# Mutations in a nanobody designed against a DUF5348 protein

The target was a DUF5348 domain-containing protein from Alicyclobacillus.

Target sequence: MQRAVLRYLKEYDRWVAEVGEEMFSLHCGEGFELHMGRRKVPCRIEMGRTWYVIMEDIPLVLMQNRTYRISIDL

Starting nanobody (both chains are numbered sequentially, with no antibody scheme): DVQLVESGGGLVHPGGSLRLSCAASGRTSSLYSMGWFRQAPGKDREFVAAISVKEGLTYYADSVQGRFTISRDNDKNSVYLQMNSLKPEDTAVYYCAARTTKGISRAPSGYNYWGRGTQVTVSS

Computed backbone of the complex, before any changes:
């Protein structure tokens, strides 16, 4: 797993993982760990009518105007 | 084993347009993404735009967003850069680059193959 910055690209309706100068598109069903302080929470990204994540069995929508620190296999 | 040939450079007035082409040949099935970089005299090579030929993701440097469009032809191993509303600061040698690993990169070190470049000059 690599540390990355999760960011939403509005023009493409796509969440991407950024590692330094590299960018990787996330696809429906991909898992990652969301960093919340020192805690790492397992998540899976999904596409319904809009993008959402399953975080510890709870569906929720991430704020599209902020970035998130994650760990992900790319 | 992959060759990139740029074309379409030239001299234009400010506000004008140019379309750059990059034709890829050789072992092109290994390519994941292609992009454009530019280098003005005395400056480092800088990112302009990239496209993932496998995922369709495009990304632009802030300085060209809204003015430049990167595209590809599915039936040809070619990538294009439509440059509109050109400014003197867009003057540079434009390089096509190709990447064999997943994702796109904003850094020259992220690309495996490079063209020789094509000159774009925006001047009154």
């Amino acid at each position: 797993m690599q540390r990355a910055v999760l960011r939403y690209l509005k023009e493409y309706d796509r969440w991407v993982a950024e590692v330094g100068e590299e960018m990787f598109s996330l696809h429906c069903g991909e898992g990652f760990e969301l960093h919340m302080g020192r805690r790492k929470v397992p998540c899976r990204i999904e596409m319904g009518r809009t993008w959402y994540v399953i975080m510890e069995d709870i569906p929720l929508v991430l704020m599209q105007n902020r970035t998130y620190r994650i760990s992900i296999d790319l | 084993d992959v060759q990139l040939v740029e074309s379409g450079g030239g001299l234009v007035h400010p506000g004008g347009s140019l379309r750059l082409s990059c034709a890829a040949s050789g072992r092109t099935s290994s390519l994941y993404s292609m992009g454009w970089f530019r280098q003005a005299p005395g400056k480092d090579r800088e990112f302009v735009a990239a496209i993932s030929v496998k995922e369709g993701l495009t990304y632009y440097a802030d300085s060209v967003q809204g003015r430049f469009t990167i595209s590809r032809d599915n039936d040809k191993n070619s990538v294009y850069l439509q440059m509109n509303s050109l400014k003197p600061e867009d003057t540079a040698v434009y390089y096509c680059a190709a990447r064999t690993t997943k994702g796109i990169s904003r850094a020259p070190s992220g690309y495996n193959y490079w063209g020789r470049g094509t000159q774009v000059t925006v001047s009154s």

None of these binders was made or assayed, and all structures and binding effects are computed predictions.

1. The binder was altered by G103→H in CDR3, where the glycine had only grazed target residues M23 and F24. Its predicted grip was thereby greatly loosened. The variant had no reliable docked arrangement, so no contacts could be assigned to the histidine. Glycine fits tight spaces and permits backbone angles that other residues resist, and either property may have mattered here.

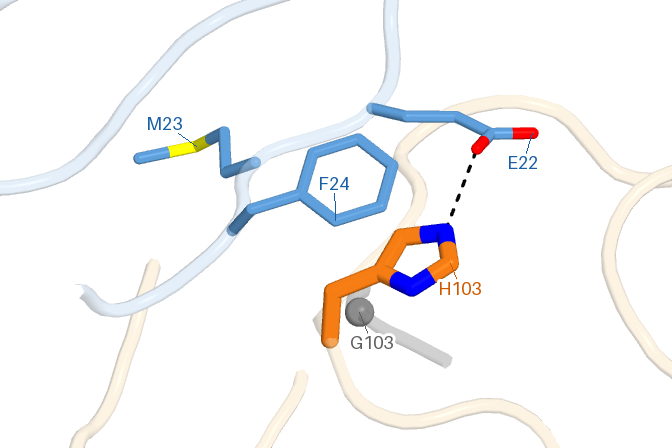
G103→H beside target E22, M23 and F24, with the old side chain gray, the new one orange and the target's residues blue. These views use one predicted model apiece and draw its polar contacts as dashes; the text follows the consensus of the predictions, so the two can differ.

2. Binder I104, also in CDR3, lay against target M23 and shared a backbone-to-backbone hydrogen bond with it. With I104→Y, predicted binding deteriorated versus the working design, which was still the starting sequence. The tyrosine kept both interactions, and binder E55 gained a hydrogen bond to target S25, so the contacts did not explain the loss. A flat ring may have fitted less well than the compact, branched isoleucine.

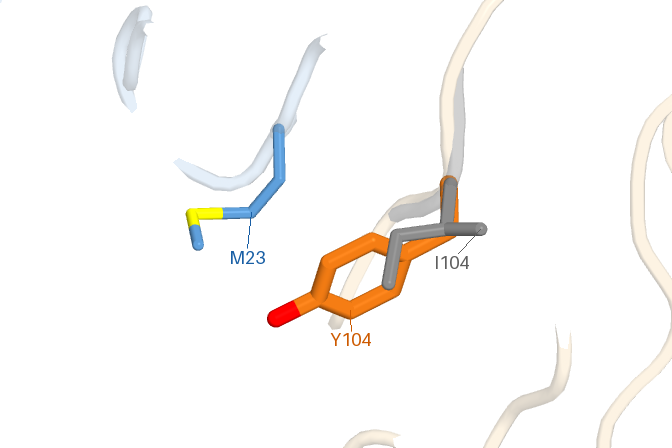
I104→Y with target M23.

3. The mutation G103→N put a small polar side chain on the glycine that skirted target M23 and F24. For this variant, the computed strength of binding shrank sharply. As with histidine, no dependable complex emerged. Asparagine tolerates unusual backbone angles better than most residues, so the result suggested that the position had little room for a side chain or needed glycine's full flexibility.

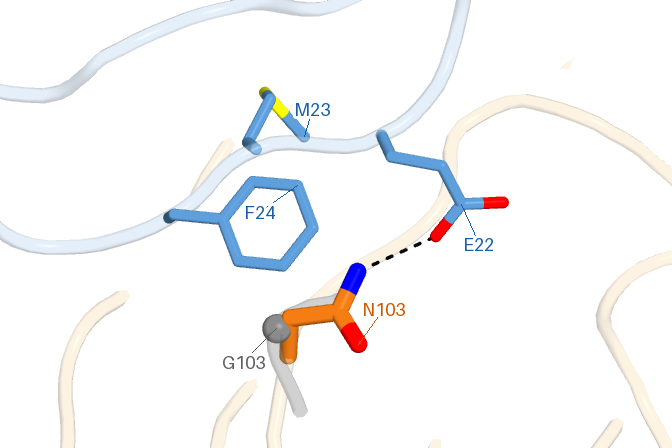
G103→N with target E22, M23 and F24.

4. This trial combined L31→I in CDR1 with L57→I and T58→K in CDR2. Binder L31 had no lasting contact with the target, L57 rested on target Y12, and T58 pressed against Y12 and hydrogen-bonded to it through both backbone and side chain. In the triple variant, the binder's predicted hold was stronger, and this became the working design. I31 likewise made no lasting contact, I57 reached target R14 as well as Y12, and K58 kept only the backbone bond. Binder R106 also came to rest on target M23. Broader nonpolar contact may have supplied the gain, but no single mutation could be credited.

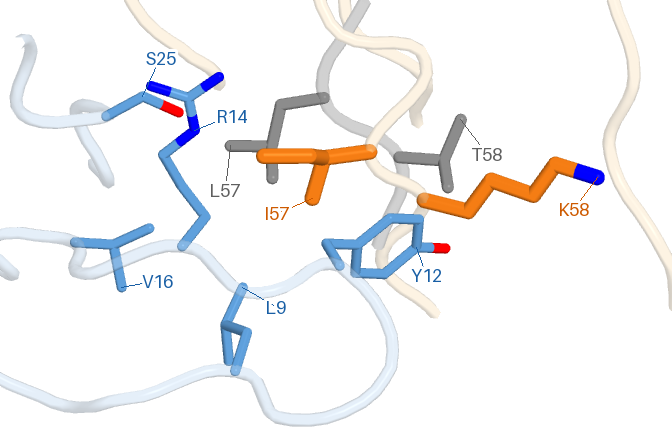
L57→I and T58→K with target L9, Y12, R14, V16 and S25.

5. The mutation I104→F replaced the isoleucine that touched target M23 and bonded to its backbone. Modelled binding after this change deteriorated greatly. Like tyrosine, phenylalanine preserved both interactions and was accompanied by a hydrogen bond from binder E55 to target S25. The contacts again gave no explanation, but the two aromatic results together suggested that shape mattered here and that hydrophobicity alone was not enough.

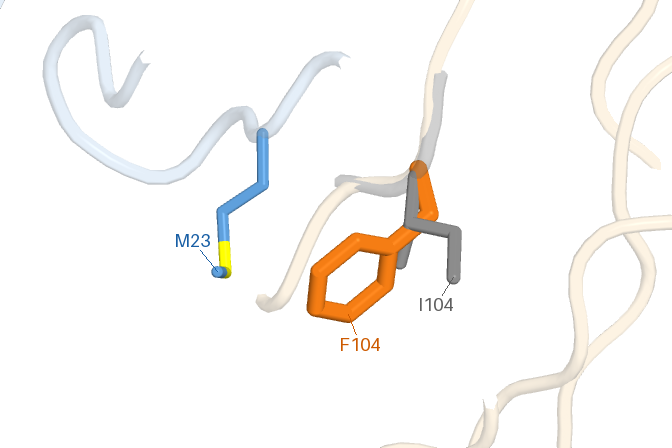
I104→F with target M23.

6. The binder was altered by E55→L and G56→V in CDR2 and R106→L in CDR3. E55 had brushed target R14, S25 and H27, and G56 had brushed Y12. R106 had lain against target E21 and M23, formed a salt bridge and a backbone-to-backbone bond with E21, and hydrogen-bonded to the backbone of G20. The predicted grip was severely loosened, and the variant found no credible placement on the target. Removing two charges or stiffening CDR2 at its glycine could have been responsible, but the effects could not be separated.

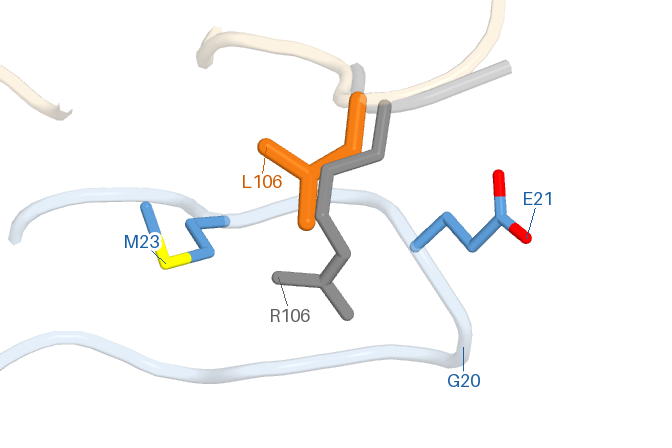
R106→L with target G20, E21 and M23.

7. Binder K58 bonded through its backbone to target Y12, I104 held M23, and R106 engaged G20, E21 and M23. With K58→T, I104→L and R106→K together, computed binding fell below that of the working design. T58 regained its side-chain bond to Y12 and L104 kept the isoleucine's interactions, but K106 retained only the backbone bond to E21. Elsewhere, binder E55 bonded to target S25, while binder Y59 lost touch with target L9. Thinner packing was a plausible cause, though the changed shape at position 104 could also have contributed.

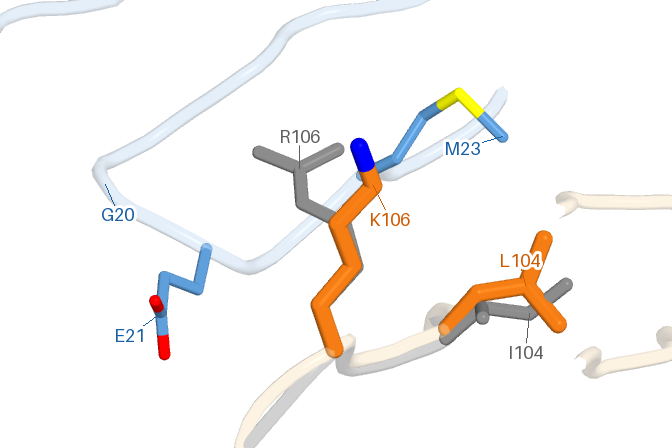
I104→L and R106→K with target G20, E21 and M23.

8. The mutations G56→E, G103→L and G110→L all replaced binder glycines. G56 lay lightly against target Y12 and G103 against M23 and F24, while G110, in CDR3, made no persistent contact. For this variant, the expected strength of binding shrank drastically, and no trustworthy complex was obtained. Given the results with histidine and asparagine, leucine at position 103 could have been sufficient cause, so little could be concluded about the other two sites.

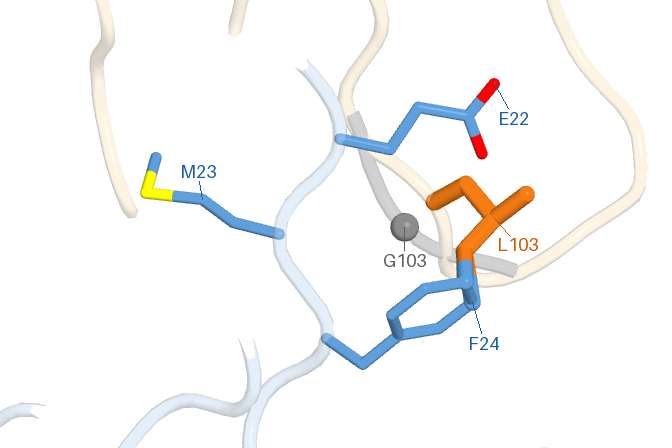
G103→L with target E22, M23 and F24.

9. The mutation Y59→E, in CDR2, exchanged a ring that rested on target L9 and M23 for a carboxylate. In this variant, the binder's modelled hold was weaker. E59 still touched M23 but no longer reached L9, and binder R106 also lost its contact with M23. Leucine and methionine offer a nonpolar surface, which probably suited a broad ring better than a shorter, charged side chain that favors water.

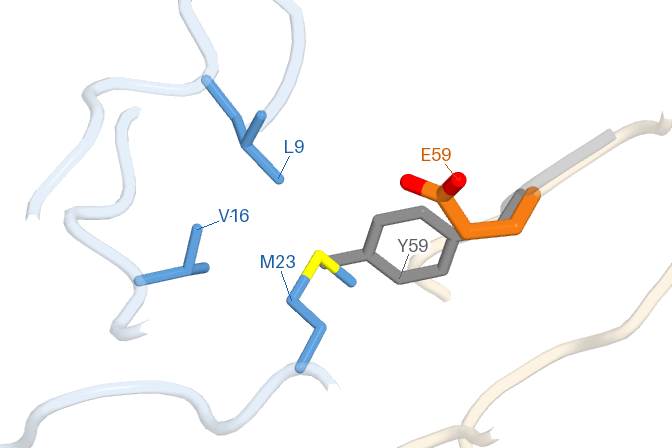
Y59→E with target L9, V16 and M23.

10. The mutation K102→R kept the positive charge at a CDR3 position where lysine had lain against target F24. Predicted binding after this change improved, and the variant became the working design. R102 stayed on F24 while adding a hydrogen bond to the backbone of target S25 and a salt bridge with target E30. Arginine reaches slightly farther than lysine and spreads its hydrogen-bond donors over a flat group, which probably allowed it to engage both partners at once.

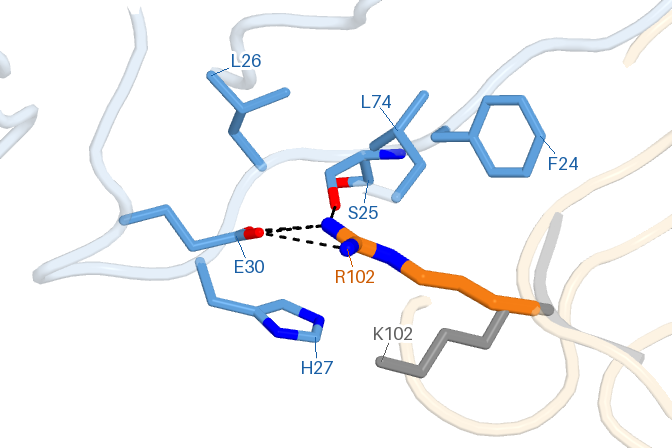
K102→R with target F24, S25, L26, H27, E30 and L74.

11. The binder was altered by R106→W. In the working design, this arginine lay on target E21 and M23 and held E21 by a salt bridge and a backbone bond. The computed grip stayed much as it was, and the mutation was not carried forward. W106 gave up the salt bridge, kept the backbone bond, and spread over target E21, E22 and M23. Binder I57 also reached target L9, and binder S105 bonded to the backbone of E21. Either the added contacts offset the lost charge pair, or that pair had contributed little.

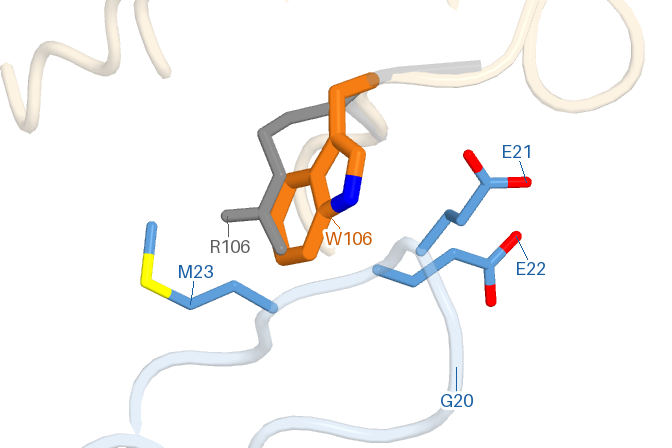
R106→W with target G20, E21, E22 and M23.

12. Binder I57 touched target Y12 and R14, Y59 covered L9 and M23, and R99, in CDR3, formed a salt bridge with E22. With I57→M, Y59→N and R99→K, predicted binding deteriorated steeply versus the working design. M57 contacted L9, Y12 and M23 but not R14, N59 touched only M23, and K99 kept the salt bridge. Binder S105 settled against target E22, while binder I104 and R106 both lost their packing on M23. Disruption around that methionine was a likely cause, and it echoed the earlier removal of the Y59 ring, although no mutation was isolated.

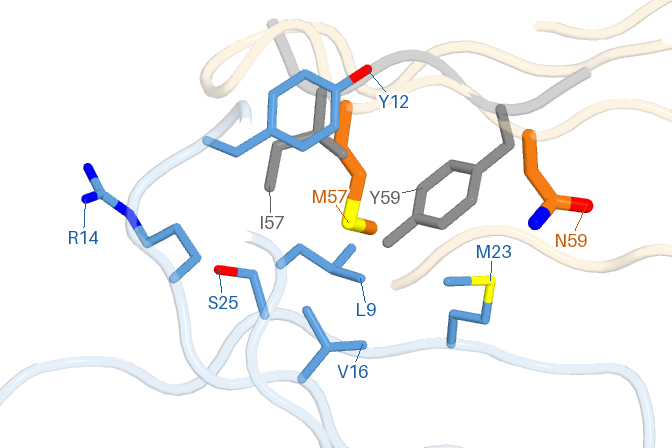
I57→M and Y59→N with target L9, Y12, R14, V16, M23 and S25.

13. The mutation R106→Q put a neutral amide in place of the arginine that paired with target E21 and lay on E21 and M23. For this variant, the modelled strength of binding was essentially unchanged, and arginine was retained. Q106 kept the backbone bond to E21 and the contact with M23, but neither packed on E21 nor formed a salt bridge. Binder A107 also left E21, while binder S105 gained contact with target E22. Because glutamine lacked tryptophan's large surface, the salt bridge now appeared dispensable.

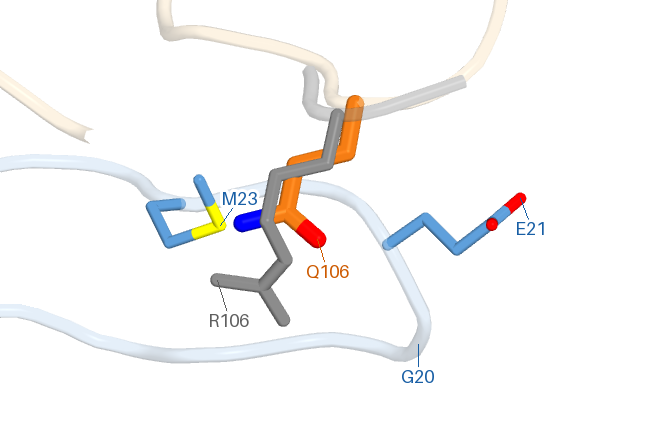
R106→Q with target G20, E21 and M23.

14. This trial joined K58→R, R99→K and S105→E. Binder K58 made a backbone bond to target Y12, R99 paired with E22, and S105, in CDR3, barely reached E21 and E22. In this variant, the binder's predicted hold was much weaker. R58 and K99 preserved the earlier interactions, but E105 pressed its negative charge close to both target glutamates. Binder I57 lost its contact with target R14, and binder R106 lost its packing on E21 and M23. Charge repulsion was the most evident explanation, although R99→K had now appeared in two large losses and could not be excluded.

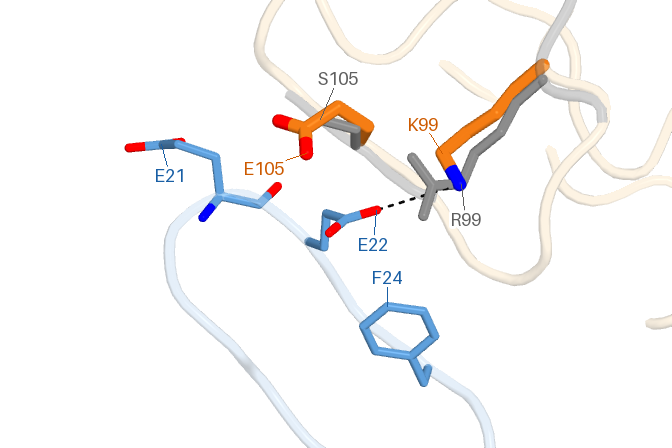
S105→E and R99→K with target E21, E22 and F24.

15. The mutation R106→Y substituted a phenolic ring for the arginine that engaged target E21 and M23. Computed binding after this change remained comparable, and the working design was kept. Y106 lost the salt bridge but maintained the backbone bond to E21 and rested on both E21 and M23. Arginine, tryptophan, glutamine and tyrosine all shared that backbone bond and the M23 contact, which suggested that these mattered more than charge.

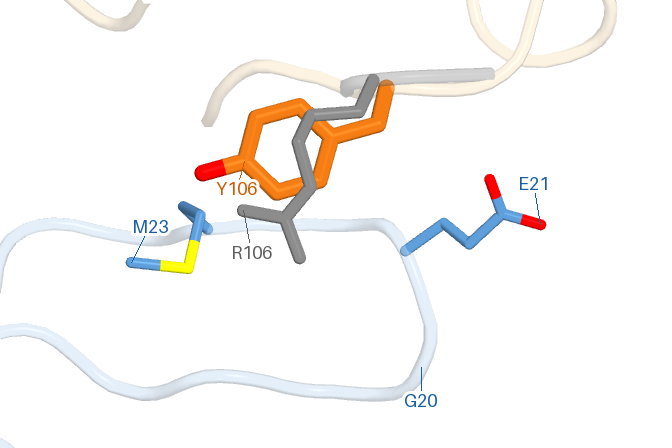
R106→Y with target G20, E21 and M23.

16. The binder was altered by A107→L in CDR3, where the alanine had rested on target E21. Its predicted grip was thereby tightened, and the mutation was carried forward. L107 lay against the same glutamate, and binder S105 gained contact with target E22. The larger side chain may have covered more of the glutamate's hydrocarbon stem. The S105 contact was a less convincing explanation, since it had also arisen in variants that brought no gain.

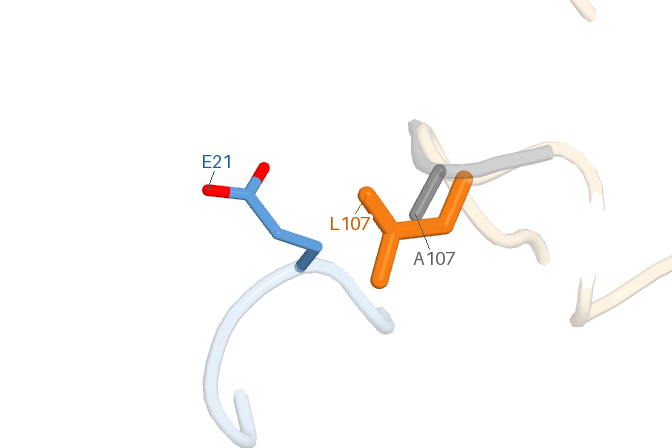
A107→L with target E21.

The best design overall came from trial 16 and carried L31→I, L57→I, T58→K, K102→R and A107→L. It was predicted to bind far better than the starting nanobody, and its interface was modelled with confidence.

Final sequence: DVQLVESGGGLVHPGGSLRLSCAASGRTSSIYSMGWFRQAPGKDREFVAAISVKEGIKYYADSVQGRFTISRDNDKNSVYLQMNSLKPEDTAVYYCAARTTRGISRLPSGYNYWGRGTQVTVSS

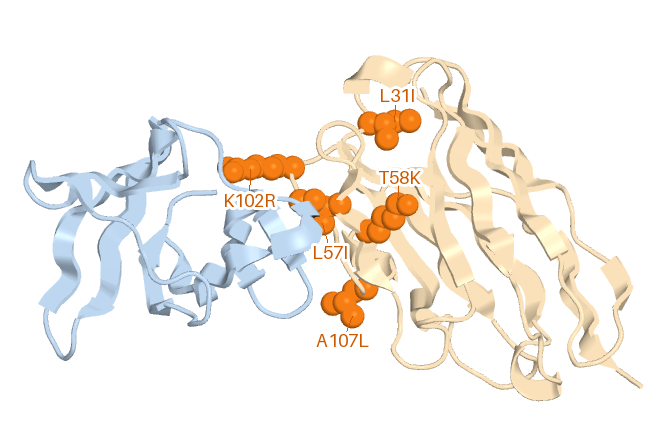
The whole final complex, with the target pale blue, the binder pale orange, and side chains that differ from the start shown as orange spheres.

The predictions favored a binder whose CDR3 followed the target from E21 to S25, with backbone bonds from binder 104 to M23 and from binder 106 to E21. Along that loop they preferred arginine at 102 to reach target F24, S25 and E30, glycine at 103, isoleucine at 104 and leucine at 107. Position 106 accepted several long or aromatic side chains that could touch M23, charged or not. Binder R99 paired with target E22, and its replacement by lysine was never tested alone. In CDR2, the favored arrangement placed I57 on target Y12 and R14, the backbone of 58 against Y12, and the ring of Y59 on M23.

The predictions argued against adding a side chain at binder 103, placing an aromatic ring at 104, or trading Y59 for a shorter polar or charged residue. Less certainly, because the evidence came from a combined trial, they also disfavored a negative charge at binder 105, beside target E21 and E22.